Q: The target is a CSD domain-containing protein from Ensifer.

Target sequence: MITGTIMRFDFNRGYGFVQPEDGSRAVYVDARALYRSGIKSIFPGQTFRFEIWKDEKGRIAARNLRL

Starting antibody Fv, numbered sequentially along each chain: VH: QVQLPESGPRLVKPSETLSLTCSVSGESITNIYALWTWIRQHPGKGLEWIGNINAFGETNYSPSLKTRLTISIDTSKNQFYLRLNSATAADTAVYYCARRGILYDRSTDTLKYEMVWGQGTTVTVSS VL: DIVMTQSPLSLPVTPGEPASISCRSSQSLLDSEGSNFLDWYLQKPGQSPQLLIYLASNRASGVPDRFSGSGSGTYFTLKISRVEAEDVGVYYCMQSLETPWTFGQGTKVEIK

Backbone model:
């Protein structure tokens, strides 16, 4: 689990990016990951704990997001 | 089911402010997967997107209306609002509120999109 | 602004026959993930618009399978395999890739 901040989420396209606190590369997140994590409320600059994984398409992405 | 009745004055005088309320029922307006939207339809013409607002109050406005336009949200009342200043006859239209939303289908692990429209309210700008 | 152009603007139909409506956009409607942000709506007489197709080819919940959408990029088609009397109204395409979201002019479908 690492900590990061949501940078921008496009609510019509259904994806955005999380910036890790340690300054590493921003991580892709989509509405599926948010829904699977039970996230019901999100605002710009909100901090999450999450796992980085390589998804089925080979993208470096976030999963298991928690407040 | 989500319901989106529009309400407000049906007659507005030129130069006055056009104000409408969308009352959302069947869903919380704080749903982060929803964009609360205003669209209008001029007499005998097609549809024009006015703008939208999300649960955090972030807005997108039609550039042609932006200087006169305010869209706002009141989460405690489960409502969102349209305010269009300096009304003219060109603002005469049927006004719709709508919910653009993303749903997650667990069984297929996919996103689905919705667009649910209110019934519309006619606003006439006339002296 | 992305300009959406529909053809035809008027489409008289006979019940039981197929119908086809096209929509062209002045710019590609593909996002970086390969989705086309193009919807089709039907506005029946005296009613609000209703969503038929989202993301170019997906039927919305409750929409009969006689409706299908296809196309990608800048050219899209809505097909009705067998028109029914209840299908009359004005059909609109709409792009939601970029604000302002924009609609085509509408195609009026009516029984001849």
């Amino acid at each position: 689990m690492i900590t990061g901040t949501i940078m921008r989420f496009d609510f019509n396209r259904g994806y955005g990016f999380v910036q890790p606190e340690d300054g590493s590369r921003a991580v892709y997140v989509d509405a599926r990951a948010l829904y699977r994590s039970g996230i019901k409320s999100i605002f710009p600059g909100q901090t999450f704990r999450f796992e980085i994984w390589k998804d089925e398409k080979g993208r470096i992405a976030a999963r298991n997001l928690r407040l | 089911q989500v319901q989106l009745p529009e309400s407000g004055p049906r007659l507005v005088k030129p130069s006055e402010t056009l104000s409408l309320t969308c009352s959302v029922s069947g869903e919380s307006i704080t749903n982060i997967y929803a964009l609360w939207t205003w669209i209008r339809q001029h007499p005998g013409k097609g549809l024009e997107w006015i703008g939208n607002i999300n649960a955090f109050g972030e807005t997108n406005y039609s550039p042609s209306l932006k200087t006169r336009l305010t869209i706002s949200i009141d989460t405690s009342k489960n409502q969102f609002y349209l305010r269009l200043n300096s009304a003219t006859a060109a603002d005469t239209a049927v006004y719709y509120c709508a919910r653009r939303g993303i749903l997650y289908d667990r069984s297929t692990d996919t996103l689905k999109y919705e667009m649910v429209w209110g019934q519309g309210t006619t606003v006439t700008v006339s002296s | 602004d992305i300009v959406m152009t529909q053809s035809p603007l008027s489409l008289p139909v006979t019940p039981g026959e197929p119908a086809s409506i096209s929509c062209r956009s002045s710019q590609s409607l593909l996002d970086s993930e390969g989705s086309n942000f193009l919807d089709w709506y039907l506005q029946k007489p005296g009613q609000s618009p209703q969503l038929l197709i989202y993301l170019a080819s997906n039927r919305a919940s409750g929409v009969p399978d006689r409706f299908s959408g296809s196309g990608s990029g800048t050219y899209f088609t809505l097909k009705i395999s067998r028109v029914e009397a209840e299908d009359v109204g004005v059909y609109y395409c709409m792009q939601s890739l970029e604000t302002p979201w924009t609609f085509g002019q509408g195609t009026k479908v009516e029984i001849k």

All structures and binding outcomes here are computed predictions, not measurements.

What does heavy-chain Tyr33Arg do in the first trial?

A: It is predicted to impair binding. In CDR-H1, tyrosine rests against target Ala31, Leu34 and Tyr35 and hydrogen-bonds to the Ile39 backbone. Arginine only grazes the area, suggesting that this largely nonpolar patch prefers a ring.

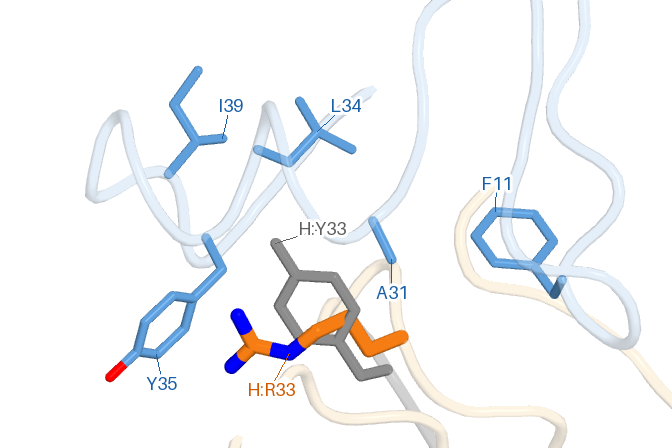
Heavy-chain Tyr33Arg (old side chain gray, new orange) beside target Ala31, Leu34, Tyr35 and Ile39 (blue). Throughout, dashed lines are the polar contacts of just the one model drawn; the description keeps to bonds found in a majority of the models.

Q: And next door, heavy-chain Ile32Leu?

A: Predicted binding is about the same. Isoleucine lies against target Lys40, Ser41 and Ile42; the similarly hydrophobic leucine meets Phe11 and Ile42, with a backbone hydrogen bond to Lys40. The starting design remains the running best.

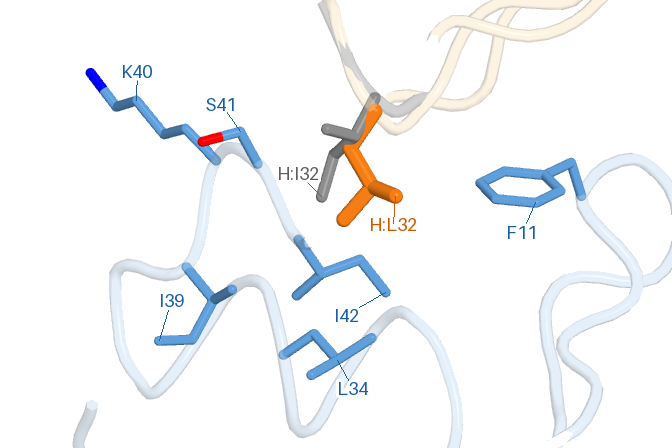
Heavy-chain Ile32Leu near target Phe11, Lys40, Ser41 and Ile42.

Q: What about heavy-chain Arg100Ser with light-chain Asp31Trp?

A: The pair is far less likely to bind, by the model. Originally, Arg100 in CDR-H3 hydrogen-bonds to target Asn12, and Asp31 in CDR-L1 skims target Arg13 and Tyr15. The variant cannot be placed reliably, so its contacts are unknown.

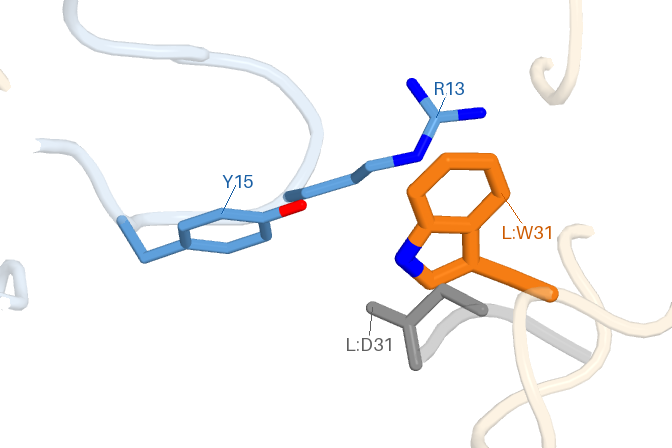
Light-chain Asp31Trp with target Arg13 and Tyr15.

Q: Heavy-chain Glu58Arg and Tyr104Trp together?

A: Little change in binding is predicted. Position 58 in CDR-H2 gives up a faint touch on target Pro44. In CDR-H3, tryptophan covers target Arg32, Tyr35 and Arg36 as tyrosine does, so either ring seems to suit this helix.

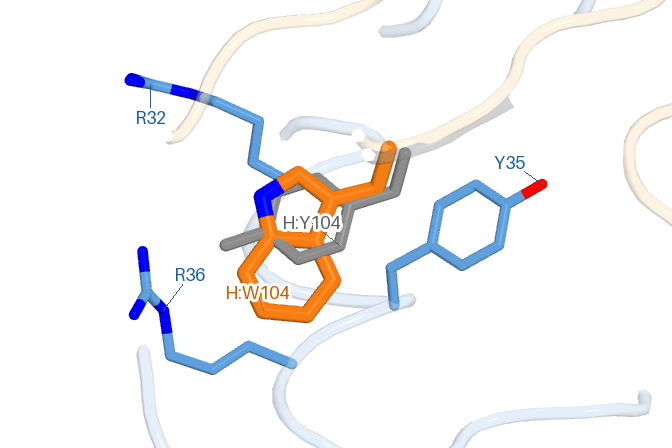
Heavy-chain Tyr104Trp against target Arg32, Tyr35 and Arg36.

Q: How does heavy-chain Asp109Tyr fare?

A: The complex is predicted to be about as stable. This CDR-H3 aspartate forms salt bridges with target Arg32 and Arg36, which tyrosine merely brushes. Exposed salt bridges may add little, since water competes for the charges.

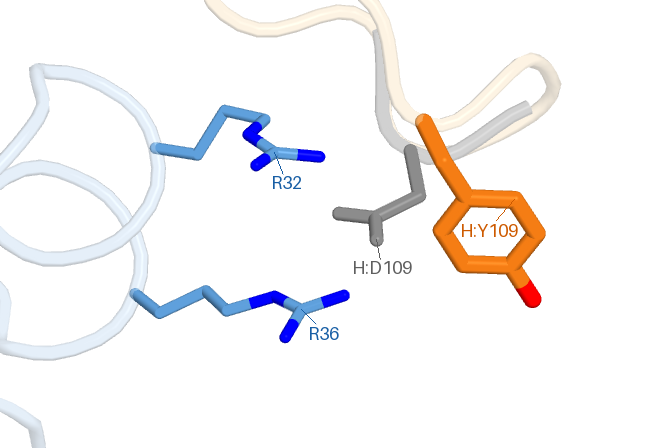
Heavy-chain Asp109Tyr beside target Arg32 and Arg36.

Q: And heavy-chain Arg100Thr?

A: It is predicted to destabilize the complex greatly. The short threonine loses the hydrogen bond to target Asn12, and heavy-chain Ile102, Asp109 and Tyr113 also lose polar contacts. Arginine may help organize the whole loop.

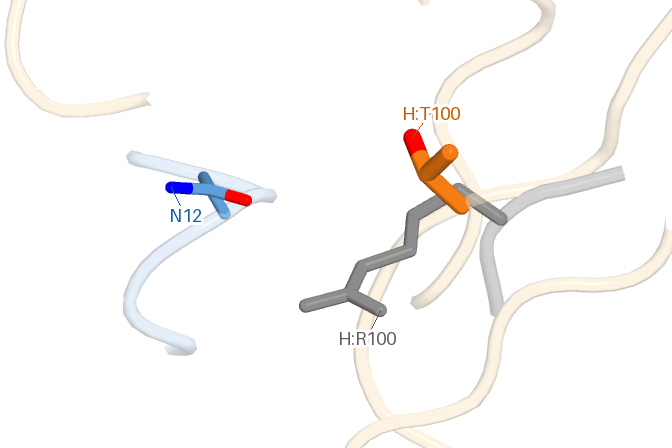
Heavy-chain Arg100Thr with target Asn12.

Q: What follows from heavy-chain Phe56Ile?

A: Predicted binding hardly moves. The CDR-H2 phenylalanine touches target Phe11, Ile42, Phe43 and Pro44, while isoleucine meets Ile6 and Ile42. New CDR-H1 contacts may compensate for the missing ring.

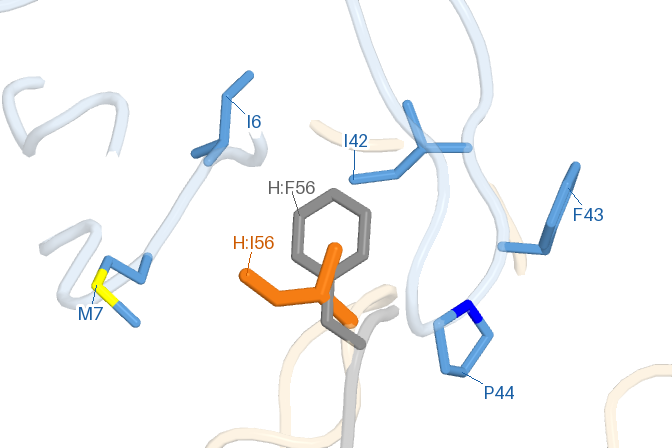
Heavy-chain Phe56Ile near target Ile6, Ile42, Phe43 and Pro44, with the old binder overlaid on the new pose.

Q: Heavy-chain Ile32Arg with heavy-chain Tyr113Leu?

A: Together they leave predicted binding roughly level. Arginine keeps contact with target Lys40 and Ser41 but not Ile42. Leucine, lacking a hydroxyl, gives up tyrosine's hydrogen bonds to the target Asn12 and Arg13 backbone, which appear dispensable here.

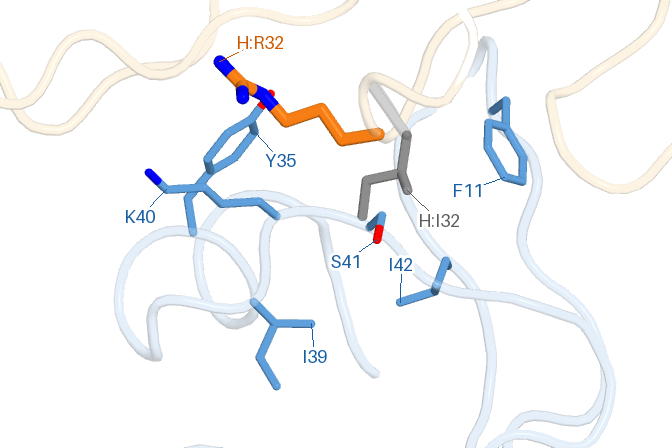
Heavy-chain Ile32Arg near target Lys40, Ser41 and Ile42.

Q: What of heavy-chain Leu103Val with light-chain Leu97Phe?

A: They are about as likely to bind as the running best, by the model. Either residue at 103 only skims target Tyr35. In CDR-L3, phenylalanine preserves both the packing against target Arg13 and the hydrogen bond to it, which uses the binder's backbone.

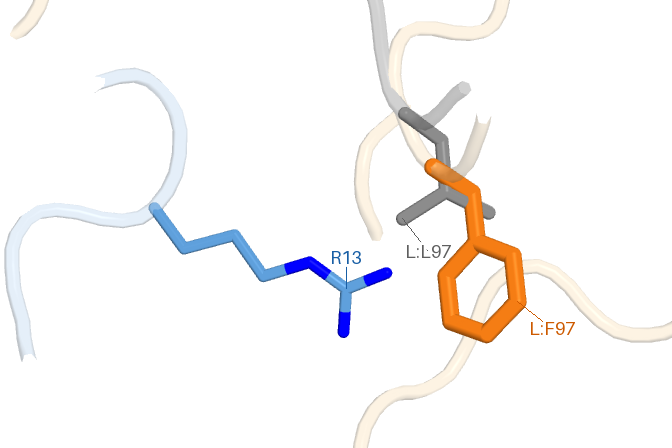
Light-chain Leu97Phe against target Arg13.

Q: And heavy-chain Arg100His?

A: This is predicted to bind more weakly, although histidine still hydrogen-bonds to target Asn12. That bond alone seems insufficient; arginine's length or charge may also matter.

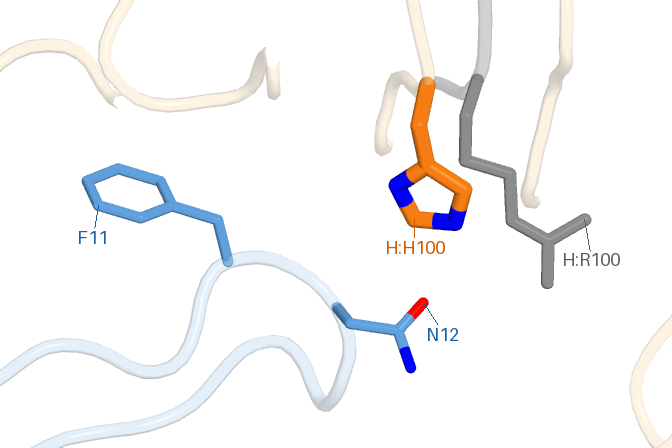
Heavy-chain Arg100His beside target Phe11 and Asn12.

Q: What does heavy-chain Ile102Trp do?

A: The model predicts impaired binding. Tryptophan keeps the backbone hydrogen bond to target Tyr35 and reaches Asn12, Arg13 and Gly14. However, heavy-chain Tyr113 and light-chain Ser96 lose hydrogen bonds to that loop, so the bulky ring may crowd its neighbors.

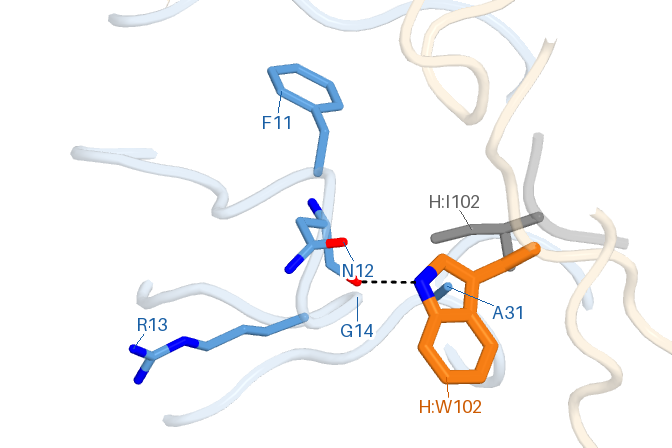
Heavy-chain Ile102Trp near target Asn12, Arg13 and Gly14.

Q: Heavy-chain Glu58Phe?

A: No real change in binding is predicted. Phenylalanine settles against target Pro44, which glutamate only grazes, but this contact seems peripheral. The running best is still the starting design.

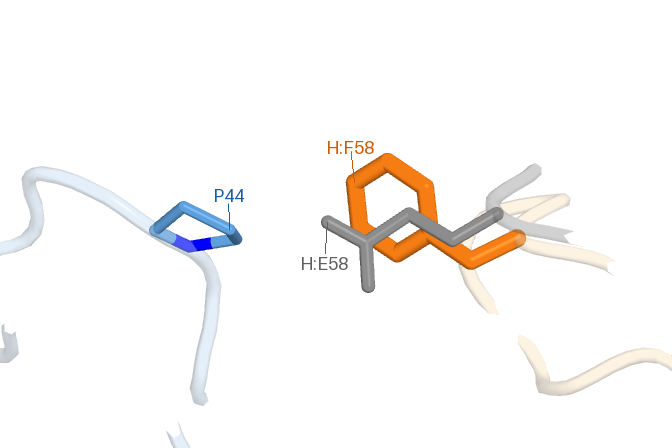
Heavy-chain Glu58Phe beside target Pro44.

Q: What about heavy-chain Phe56Arg with light-chain Phe37Trp?

A: The pair is predicted to bind more tightly and becomes the running best. Arginine stays against target Phe43 and Pro44 while leaving Phe11 and Ile42. In CDR-L1, tryptophan offers a broader ring to the same target Asn12 and Arg13, and light-chain Asp31 gains a hydrogen bond to target Tyr15. Neither edit can be credited alone.

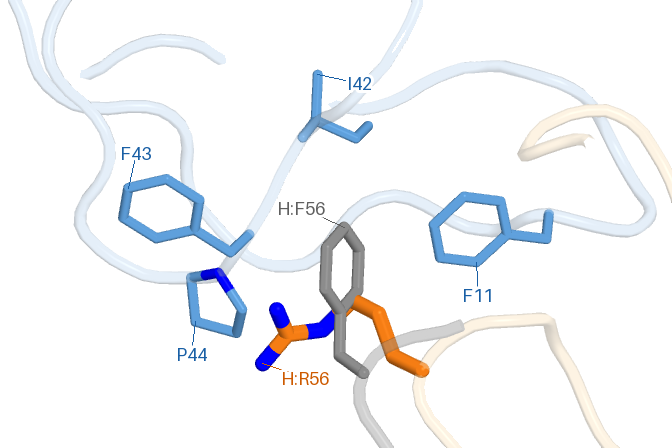
Heavy-chain Phe56Arg near target Phe11, Ile42, Phe43 and Pro44.

Q: On that design, heavy-chain Asn54His?

A: It is predicted to stabilize the complex and joins the running best. Asparagine in CDR-H2 scarcely reaches target Phe11, whereas histidine lies against it. Contact between the rings plausibly explains the gain.

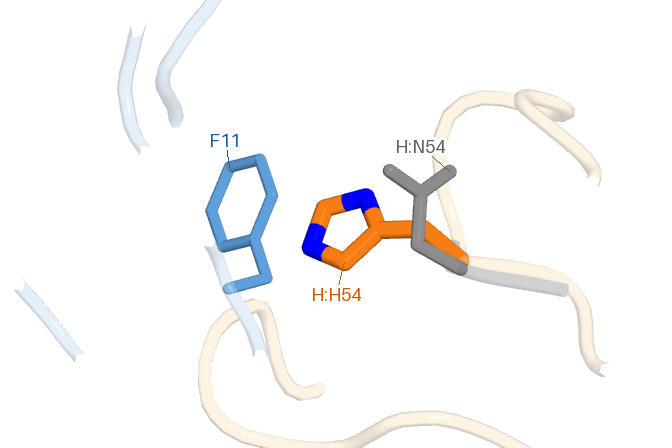
Heavy-chain Asn54His against target Phe11.

Q: Heavy-chain Arg106Ser with light-chain Leu97Asn?

A: Predicted binding is essentially unchanged, and neither edit is kept. Position 106 makes no lasting target contact either way. Asparagine retains the backbone bond to target Arg13 and trades leucine's packing for another hydrogen bond.

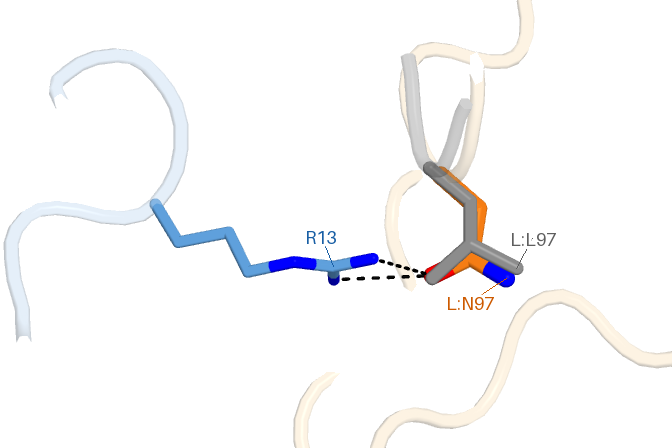
Light-chain Leu97Asn beside target Arg13.

Q: And heavy-chain Tyr104Arg?

A: It is predicted to bind much more weakly. Tyrosine's packing against target Arg32, Tyr35 and Arg36 dwindles to a brush with Tyr35, and heavy-chain Arg100 and Ile102 lose hydrogen bonds. Unlike tryptophan, arginine removes the ring and brings positive charge to a positive helix, probably a poor match.

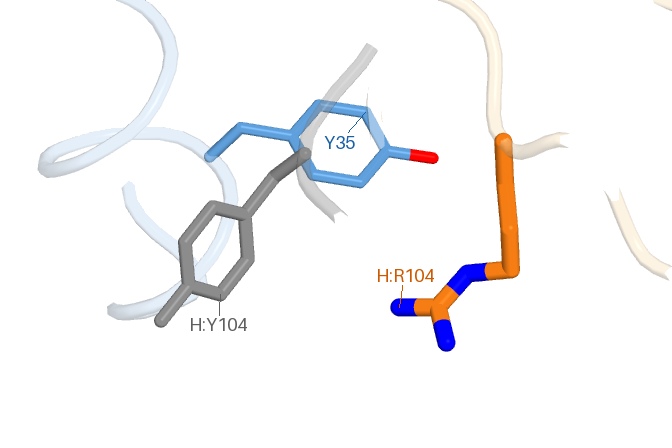
Heavy-chain Tyr104Arg near target Tyr35, with the old binder overlaid on the new pose.

Q: How about heavy-chain Tyr113Gly with light-chain Asp31Glu?

A: By the model, this is much less likely to bind. In the running best, Tyr113 contacts target Arg13 and Asp31 hydrogen-bonds to target Tyr15. The variant has no dependable pose to explain the drop. Glycine might loosen CDR-H3, but either edit could be responsible.

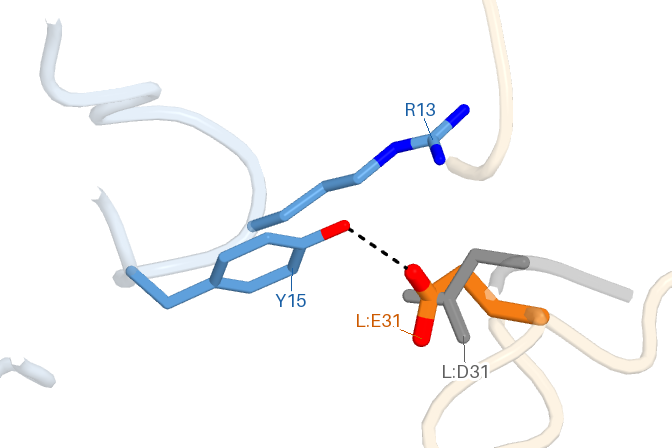
Light-chain Asp31Glu with target Arg13 and Tyr15.

Q: Heavy-chain His54Phe with light-chain Trp37Leu?

A: They are predicted to impair binding severely. Phenylalanine still meets target Phe11, but leucine loses target Arg13 and only grazes Asn12. That suggests the missing ring at 37 matters, though the edits are not separated.

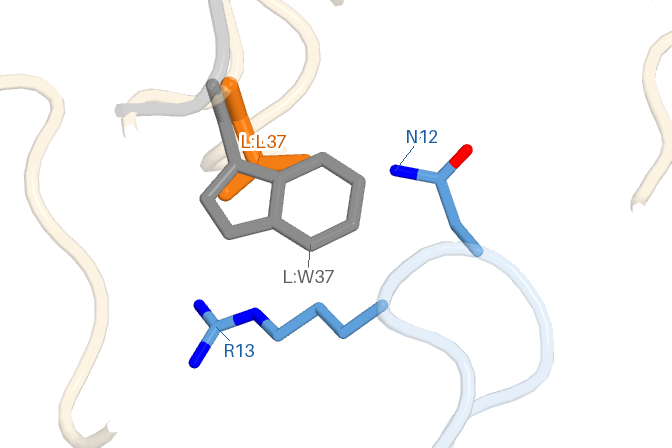
Light-chain Trp37Leu near target Asn12 and Arg13.

Q: Which design is best overall?

A: The one carrying heavy-chain Asn54His and Phe56Arg with light-chain Phe37Trp. It is predicted to bind far more tightly than the start, with moderate confidence in the modelled interface.

Final sequence: VH: QVQLPESGPRLVKPSETLSLTCSVSGESITNIYALWTWIRQHPGKGLEWIGNIHARGETNYSPSLKTRLTISIDTSKNQFYLRLNSATAADTAVYYCARRGILYDRSTDTLKYEMVWGQGTTVTVSS VL: DIVMTQSPLSLPVTPGEPASISCRSSQSLLDSEGSNWLDWYLQKPGQSPQLLIYLASNRASGVPDRFSGSGSGTYFTLKISRVEAEDVGVYYCMQSLETPWTFGQGTKVEIK

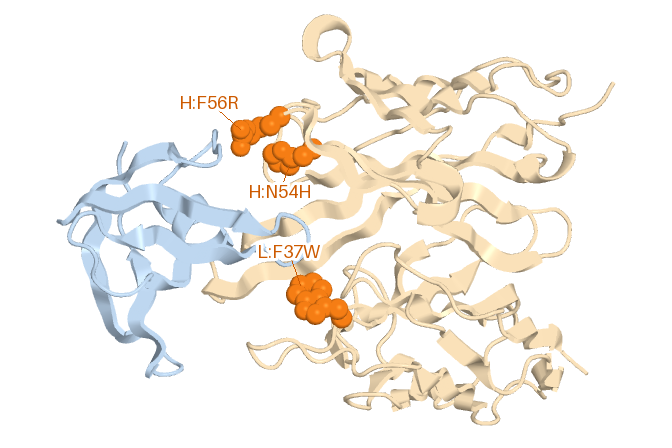
The final complex, with the target pale blue, the binder pale orange and side chains that differ from the start as orange spheres.

Q: What does this target want from a binder?

A: The predictions favor a close fit around its Phe11 to Arg13 loop: histidine at heavy-chain 54, arginine at heavy-chain 100 and probably an aromatic at light-chain 37, where tryptophan helps as a pair with heavy-chain Arg56. Along the target's Ala31 to Arg36 stretch, they favor tyrosine at heavy-chain 33 and tyrosine or tryptophan at 104. Heavy-chain 32, 58 and 109 and light-chain 97 look tolerant.

They disfavor arginine at heavy-chain 33 or 104, shorter residues at 100 and tryptophan at 102. Changes to light-chain Asp31, glycine at heavy-chain 113 and leucine at light-chain 37 also call for caution, although each appears only in a paired edit.